# Designing a minibinder against a phage head-tail adapter protein

The target was a phage head-tail adapter protein from Staphylococcaceae, possibly a single domain of it: MRANNLKDVISFYDVVDSGPEPGMGSKEKVFEAFAELYEPSAKDFQLGNLELDKTNLTVIIRSSFPEFTPRVNQTFVVMTGLYGNQSFNIKSVSPTEGHFMKIVGESDGS

The starting design was a helical minibinder of 85 residues: SPEERAAMYRLIRRIRQVIRAEELNPEDFDVEEILRLGAMIDEQIRLELEDIFDYLENHPPSEELYEVVRRMLRRIIRRLQRMLQ

Predicted structure:
């Protein structure tokens, strides 16, 4: 997979626990990457336990290990293209061929 | 190596010139030299720089996207500075 297929930009966020109640923390931007966007495959649906009535997205990025590794408790926001300004919860992260990472996301209703 | 260290300093200087530019037009920079310096240091750095300039070449200008690119470039500078320690 070559850089010229990475035609979108996404931003990754951690949930920062800053409140007295669990899950009430703010989000902090932790990384930005160029990305290739796909509709999830049937395998992606199974691995991510994705719901059919939500927006789901598969994202390919160049690996930035060890500087950044996406994790399932993070979210990402697509900044460009068809899914512009939409937020997704990371449901699955796996390496794929070459030095790329596959990330499967599910809409968090933003 | 002394050669790698010199390449790192030169690359940092060139990346700073890109960050400081008002518009990030690839034609305004010696991208071939930037990528050559990256390759002398670390193939991953060359690939990340190539991704950045390919993106800039293929997308309309936008201040928001320029700031994303500047942040990515600053991250590369910090990585080079850590390698120089």
């Amino acid at each position: 997979m070559r850089a010229n297929n990475l035609k979108d930009v996404i931003s990754f966020y951690d949930v920062v626990d800053s409140g007295p109640e669990p899950g009430m923390g703010s989000k902090e931007k932790v990384f930005e990457a160029f990305a290739e966007l796909y509709e999830p495959s049937a395998k992606d649906f199974q691995l991510g336990n994705l719901e059919l009535d939500k927006t789901n997205l598969t994202v390919i990025i160049r690996s930035s290990f060890p500087e950044f590794t996406p994790r399932v408790n993070q979210t990402f926001v697509v900044m460009t293209g068809l899914y512009g300004n939409q937020s997704f919860n990371i449901k699955s992260v796996s390496p794929t061929e070459g030095h790329f990472m596959k990330i499967v996301g599910e809409s968090d209703g933003s | 190596s002394p050669e790698e260290r010199a390449a790192m300093y030169r690359l940092i200087r060139r990346i700073r010139q890109v960050i400081r530019a008002e518009e990030l037009n690839p034609e305004d920079f010696d991208v071939e030299e930037i990528l050559r310096l990256g390759a002398m240091i670390d193939e991953q750095i060359r690939l990340e720089l190539e991704d950045i300039f390919d993106y800039l070449e293929n997308h309309p200008p936008s201040e928001e996207l320029y700031e994303v690119v500047r942040r990515m470039l600053r991250r590369i500078i910090r990585r080079l500075q850590r390698m120089l320690q």

The site on the target combined strand residues, including Lys7, Val9 and the run from Phe31 to Phe34, with loop residues such as Ser63, Glu67, Met79 and Thr80. Basic Arg62 and acidic Glu32 were among its charged groups, and the binder faced it with helices 3 and 4.

Nothing was measured in a laboratory: all structures and outcomes here were computed predictions. In each round, a mutation was made in the best design so far, called the template, and compared with it.

## Round 1: Ile52 to Lys

Changing Ile52 to Lys put the design far below the template, which was kept. In helix 3 of the binder, the isoleucine had rested against the target's Phe34. With lysine there, no reliable complex was predicted, so its contacts could not be read. A charged group was probably a poor replacement for hydrocarbon against that aromatic ring.

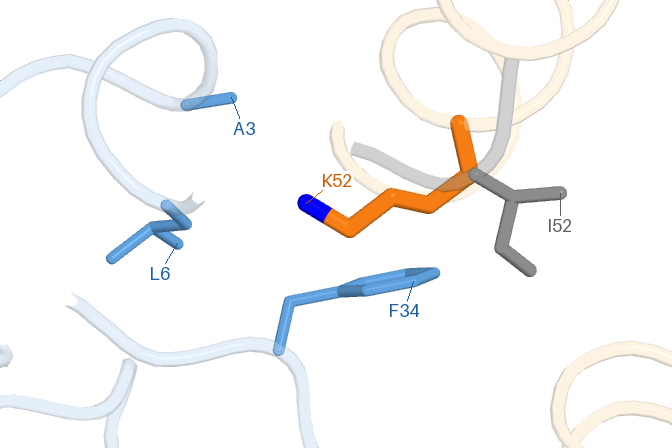
Ile52 to Lys, laid onto the template's pose near target Ala3, Leu6 and Phe34, with the old side chain gray, the new one orange and target residues blue. Dashes in these pictures mark polar contacts in a single prediction; the text follows the consensus of the predictions, so the two can differ.

## Round 2: Tyr55 to Trp

With Tyr55 changed to Trp, the design scored above the template and took its place. The helix 3 tyrosine had lain against target Lys7, Val9 and Phe34. Tryptophan kept those contacts and added a hydrogen bond to the backbone of Lys7. Its larger ring system may have covered the patch more fully while placing its NH within reach of the backbone.

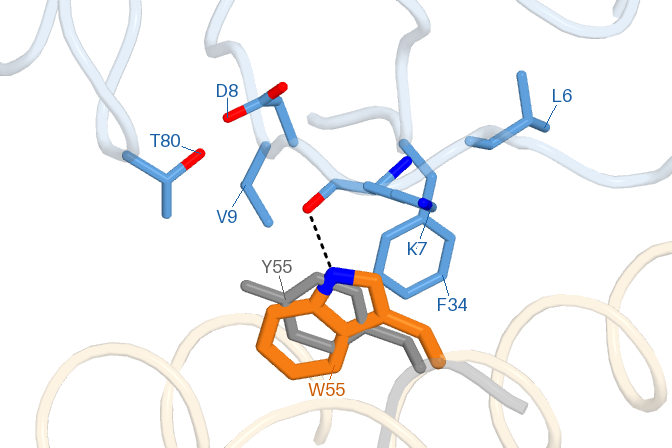
Tyr55 to Trp, with target Lys7, Asp8, Val9 and Phe34.

## Round 3: Asp51 to Leu

The mutation of Asp51 to Leu scored far below the template and was dropped. This helix 3 aspartate had both touched target Phe34 and formed a salt bridge with target Arg62. Leucine kept the Phe34 contact and reached Leu6, but could not pair with the arginine. Binder Leu47 also lost its contact with Arg62, and binder Gln44 its hydrogen bond to the target's Ser63 backbone. Extra nonpolar contact apparently did not make up for these losses.

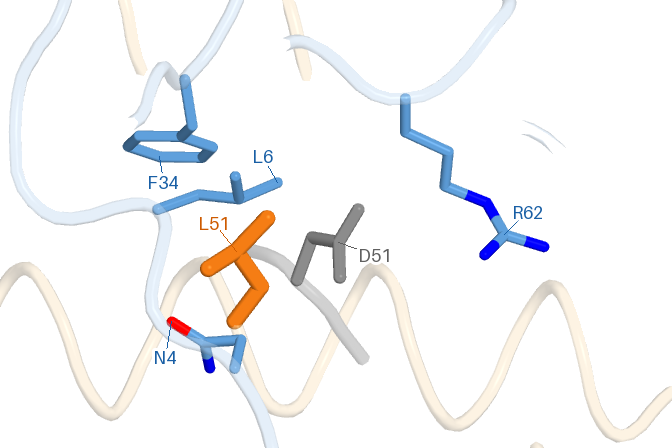
Asp51 to Leu, with target Leu6, Phe34 and Arg62.

## Round 4: Leu47 to Lys

Leu47 to Lys scored about level with the template, so leucine stayed. Both side chains leaned from helix 3 onto target Arg62, although lysine also brought a positive charge close to it. The lysine's hydrocarbon stem may have preserved enough packing for the like charges to be tolerated.

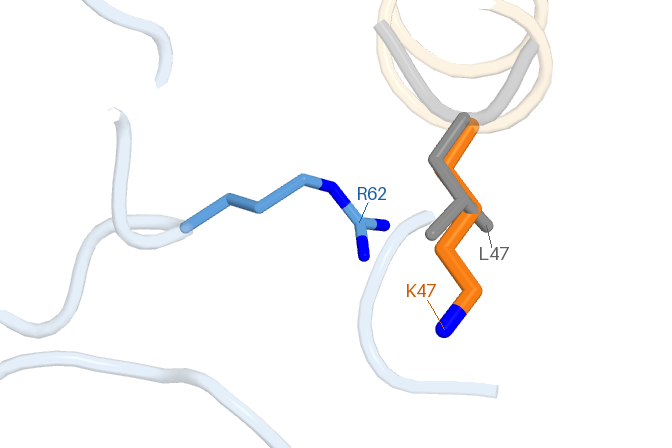
Leu47 to Lys, with target Arg62.

## Round 5: Tyr66 to Asp

Replacing Tyr66 with Asp lifted the design above the template, and it became the new template, carrying both Trp55 and Asp66. Neither residue at this helix 4 position made lasting contact with the target. Elsewhere, binder Trp55 gained a contact with target Asp8. A small adjustment of the pose was possible, but the contacts did not establish why the mutation helped.

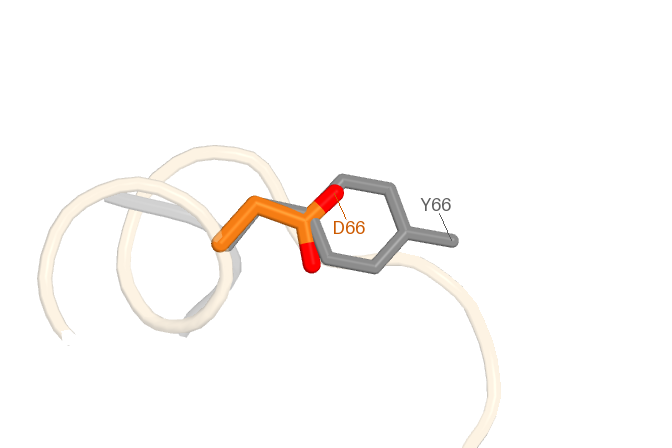
Tyr66 to Asp, with no target residue near enough to draw.

## Round 6: Glu27 to Asp

Glu27 to Asp made no appreciable difference and was not adopted. The position lay in a binder loop, where neither side chain engaged the target. Shortening it while keeping its charge gave the interface little reason to respond.

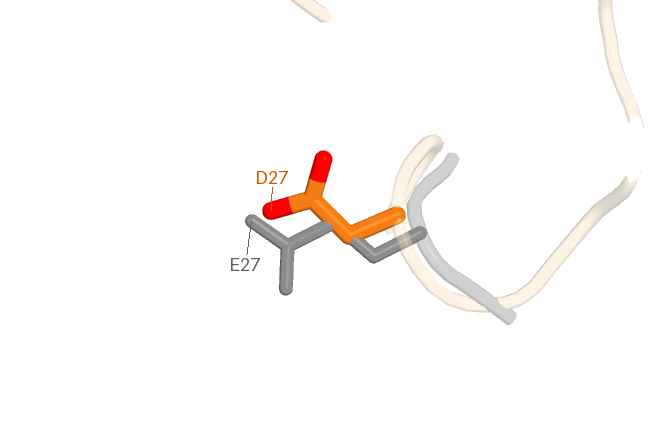
Glu27 to Asp, with no target residue in range.

## Round 7: Asp51 to Trp

When Asp51 was changed to Trp, the design fell far below the template and was set aside. Tryptophan touched target Leu6, Phe34 and Arg62, but the salt bridge was gone. The binder also lost the contacts of Leu47 with target Arg62 and of Leu65 with target Val9, along with the salt bridge from Arg79 to target Glu67. These scattered losses suggested that the bulky ring had disturbed the seating of both helices.

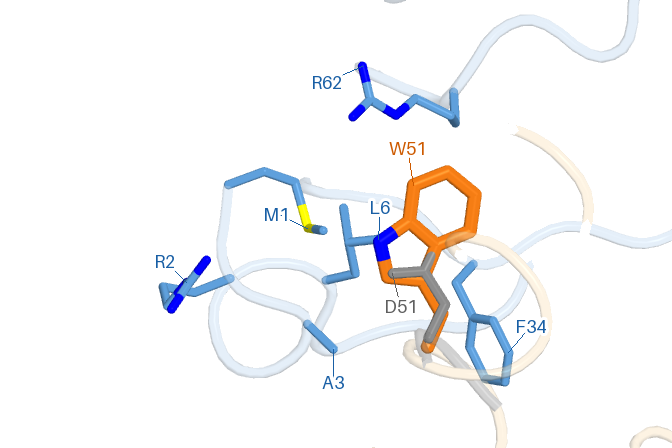
Asp51 to Trp, with target Leu6, Phe34 and Arg62.

## Round 8: Met8 to Ala

The design with Met8 changed to Ala scored roughly even with the template, which remained in use. This residue belonged to binder helix 1 and had no persistent target contact before or after. Trimming it therefore removed nothing from the interface.

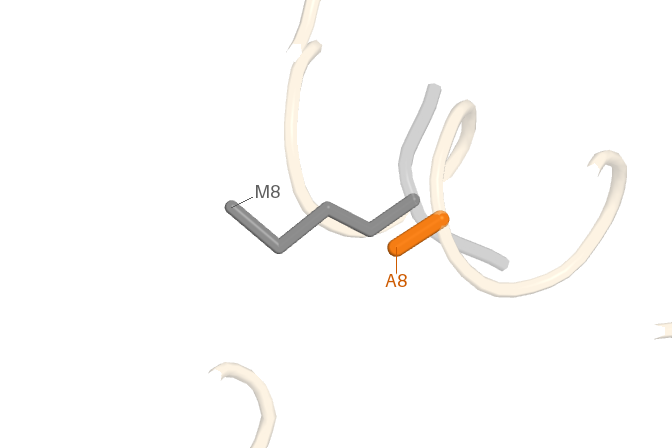
Met8 to Ala, with no target residue close enough to show.

## Round 9: Leu24 to Ile

Leu24 to Ile scored below the template and was not kept. Neither isomer at this binder loop position held a contact with the target. Even so, binder Trp55 lost touch with target Asp8 and binder Leu65 with target Val9, while binder His59 gained a hydrogen bond to the target's Lys7 backbone. Branching closer to the main chain may have altered the binder's own packing, but the contacts left the cause unclear.

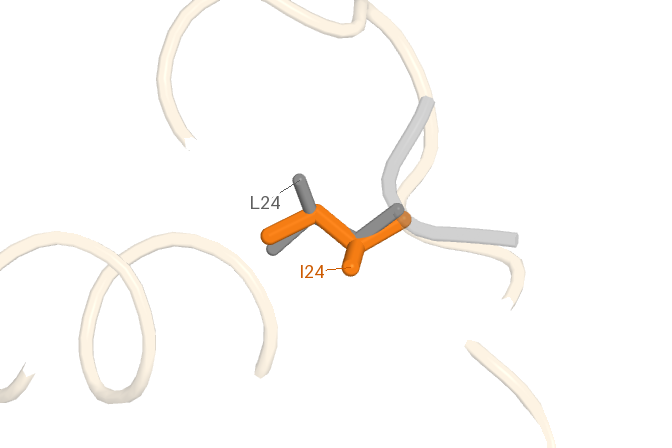
Leu24 to Ile, with no target residue nearby to draw.

## Round 10: Ile52 to Glu

Mutating Ile52 to Glu sent the design far below the template, and isoleucine was retained. In place of a complex with isoleucine against target Phe34, the prediction gave no trustworthy arrangement. An acid had now fared as poorly as a base, suggesting that the trouble lay in putting either charge at a nonpolar contact.

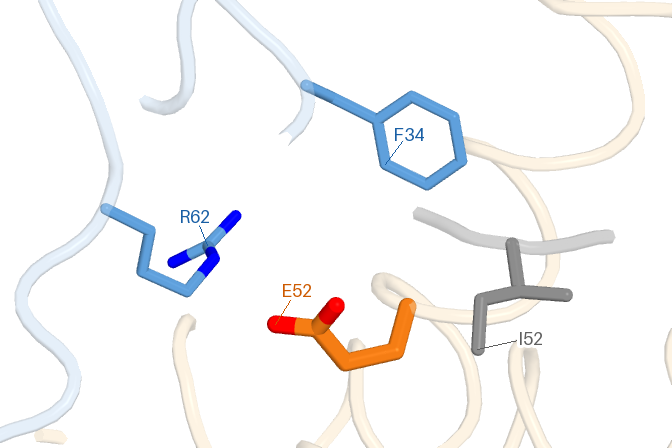
Ile52 to Glu, laid onto the template's pose, with target Phe34 and Arg62.

## Round 11: Asp51 to Glu

Asp51 to Glu scored far below the template and was discarded. Glutamate still formed the salt bridge with target Arg62, but it now lay along that arginine and no longer touched target Phe34. Charge alone was thus not enough. The extra methylene probably kept the side chain from fitting both neighbours at once, as aspartate had.

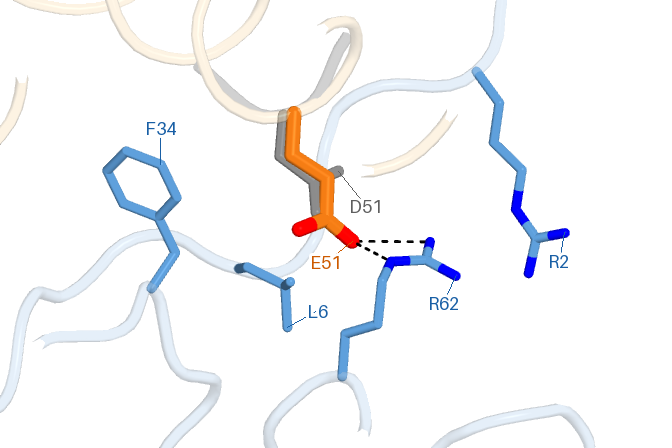
Asp51 to Glu, with target Phe34 and Arg62.

## Round 12: Asp51 to Tyr

With Asp51 changed to Tyr, the design landed far below the template, which stayed as it was. The ring contacted target Leu6, Phe34 and Arg62 without replacing the salt bridge. Binder Gln44 switched its hydrogen bond from the target's Ser63 backbone to Arg62, and binder Trp55 reached target Thr80. Meanwhile, binder Leu65 lost target Val9, and binder Arg79 lost its pairing with target Glu67. As with tryptophan, a large neutral side chain seemed to shift the interface unfavorably.

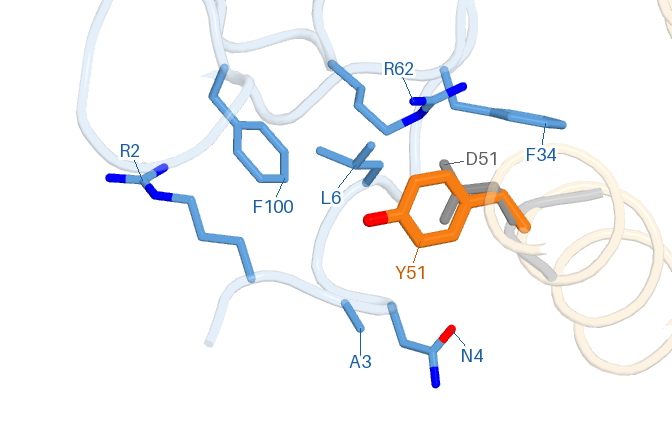
Asp51 to Tyr, with target Leu6, Phe34 and Arg62.

## Round 13: Ile52 to Asp

Ile52 to Asp came out far below the template and was not carried forward. Again no dependable pose emerged once the isoleucine beside target Phe34 was replaced. Charged side chains of different lengths and both signs had given the same result, consistent with a need for nonpolar packing here.

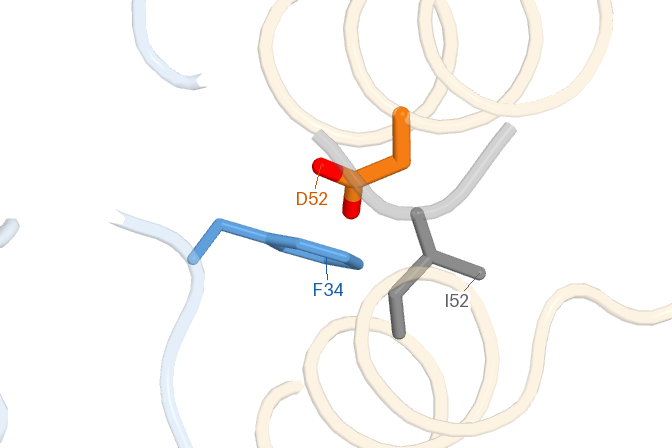
Ile52 to Asp, laid onto the template's pose, with target Phe34.

## Round 14: Arg75 to Val

Changing Arg75 to Val left the design about level with the template, so arginine was kept. From helix 4, it had touched target Phe31 and formed a salt bridge with target Glu67. Valine retained only a packing contact with Glu67. Binder Arg79 also lost its salt bridge to that glutamate, but binder Arg82 formed one. A substitute partner further along the helix may have cushioned the loss.

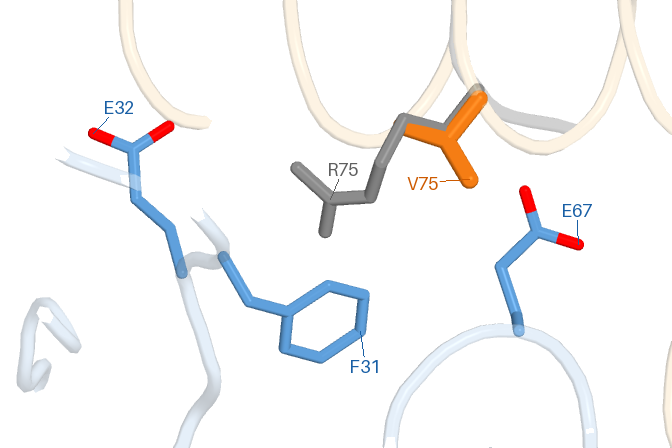
Arg75 to Val, with target Phe31, Glu32 and Glu67.

## Round 15: Asp54 to Glu

Asp54 to Glu scored much the same as the template and was not taken up. The helix 3 aspartate had only grazed target Arg2, and glutamate brushed target Asn4 instead. The same lengthening that had been costly at position 51 mattered little here, probably because this residue sat at the rim of the interface.

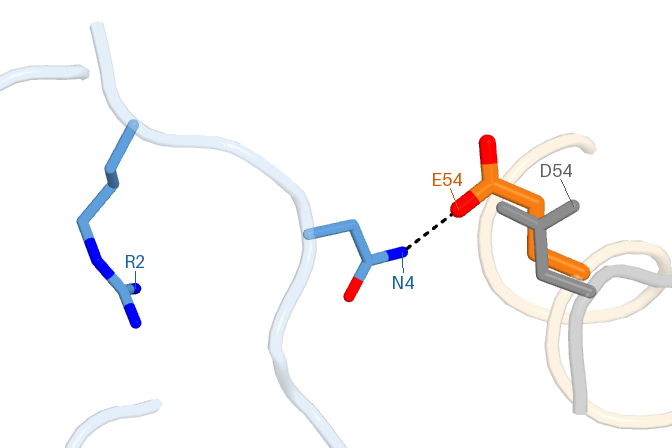
Asp54 to Glu, with target Arg2 and Asn4.

## Round 16: Asp51 to Ser

The mutation of Asp51 to Ser scored below the template and was dropped. Serine kept the contact with target Phe34 and offered target Arg62 a hydrogen bond in place of the salt bridge. Binder Trp55 gained a contact with target Thr80, while binder Arg79 lost its salt bridge to target Glu67.

The decline was milder than with leucine, tryptophan, glutamate or tyrosine. Only serine had, like aspartate, combined Phe34 contact with a polar bond to Arg62. Together, the variants suggested that this position needed a short polar side chain, preferably a negatively charged one.

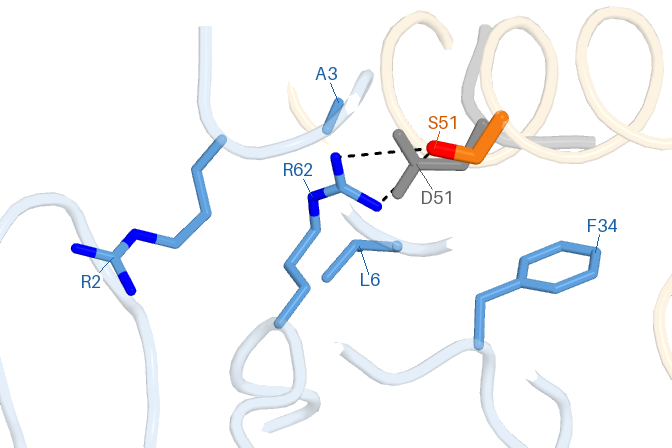
Asp51 to Ser, with target Phe34 and Arg62.

## Round 17: Met72 to Trp

Met72 to Trp placed the design far below the template, and methionine stayed. From helix 4, it had lain across target Glu32, Ala33 and Phe34. Tryptophan contacted Phe31, Glu32 and Ala33 instead, giving up Phe34. Binder Asp51 also lost Phe34 and packed against target Arg62. The rigid ring probably could not occupy the space that had suited the slim, flexible methionine.

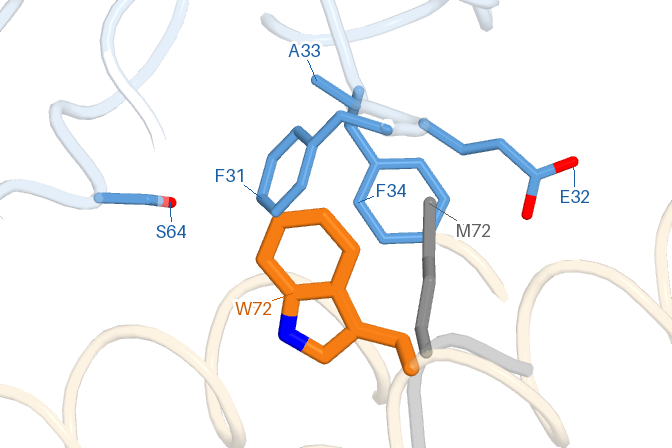
Met72 to Trp, with target Phe31, Glu32, Ala33 and Phe34.

## Round 18: Glu48 to Gly

With Glu48 changed to Gly, the design scored on a par with the template, which was retained. The helix 3 glutamate had made only glancing contact with target Arg62 and Ser64, and glycine made none that lasted. Binder Gln44 also lost its hydrogen bond to the target's Ser63 backbone. Neither interaction appeared essential in this setting.

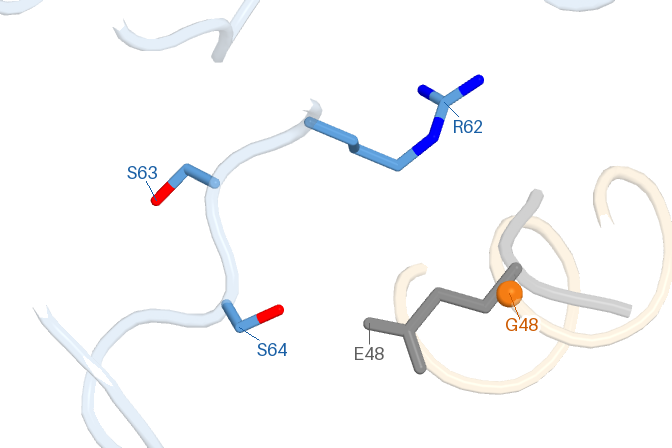
Glu48 to Gly, with target Arg62, Ser63 and Ser64.

## The resulting design

The best design overall carried Tyr55 to Trp and Tyr66 to Asp. It scored above the starting design, and its interface was predicted with confidence.

Its sequence was: SPEERAAMYRLIRRIRQVIRAEELNPEDFDVEEILRLGAMIDEQIRLELEDIFDWLENHPPSEELDEVVRRMLRRIIRRLQRMLQ

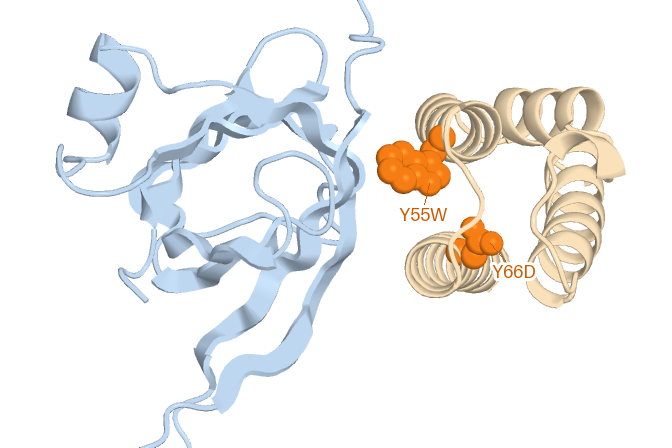
The whole final complex, with the target pale blue, the binder pale orange and the side chains that differ from the start as orange spheres.

## What this target wanted from a binder

The predictions favored an interface built around target Phe34, which binder positions 51, 52, 55 and 72 all touched. Position 51 did best with aspartate, short enough to sit against the ring while pairing with target Arg62. Position 52 favored isoleucine over every charged residue tried, although other nonpolar residues went untested. Position 55 favored tryptophan, spread over target Lys7, Asp8, Val9 and Phe34, while position 72 preferred flexible methionine to that same large ring.

Around this core, binder Glu64, Leu65 and Val68 covered target Met79 and Thr80, and binder Arg71 paired with target Glu32, though none of these was mutated. Binder Arg75 and Arg79 paired with target Glu67. The substitutions tried at binder positions 47, 48, 54 and 75 were tolerated. Away from the interface, the predictions favored Asp66 and Leu24 for reasons the contacts did not settle.

The changes to avoid, by these predictions, were a charge at position 52, a longer or uncharged side chain at 51, and a bulky ring at 72. Every large decline came from a mutation at one of these three neighbours of target Phe34.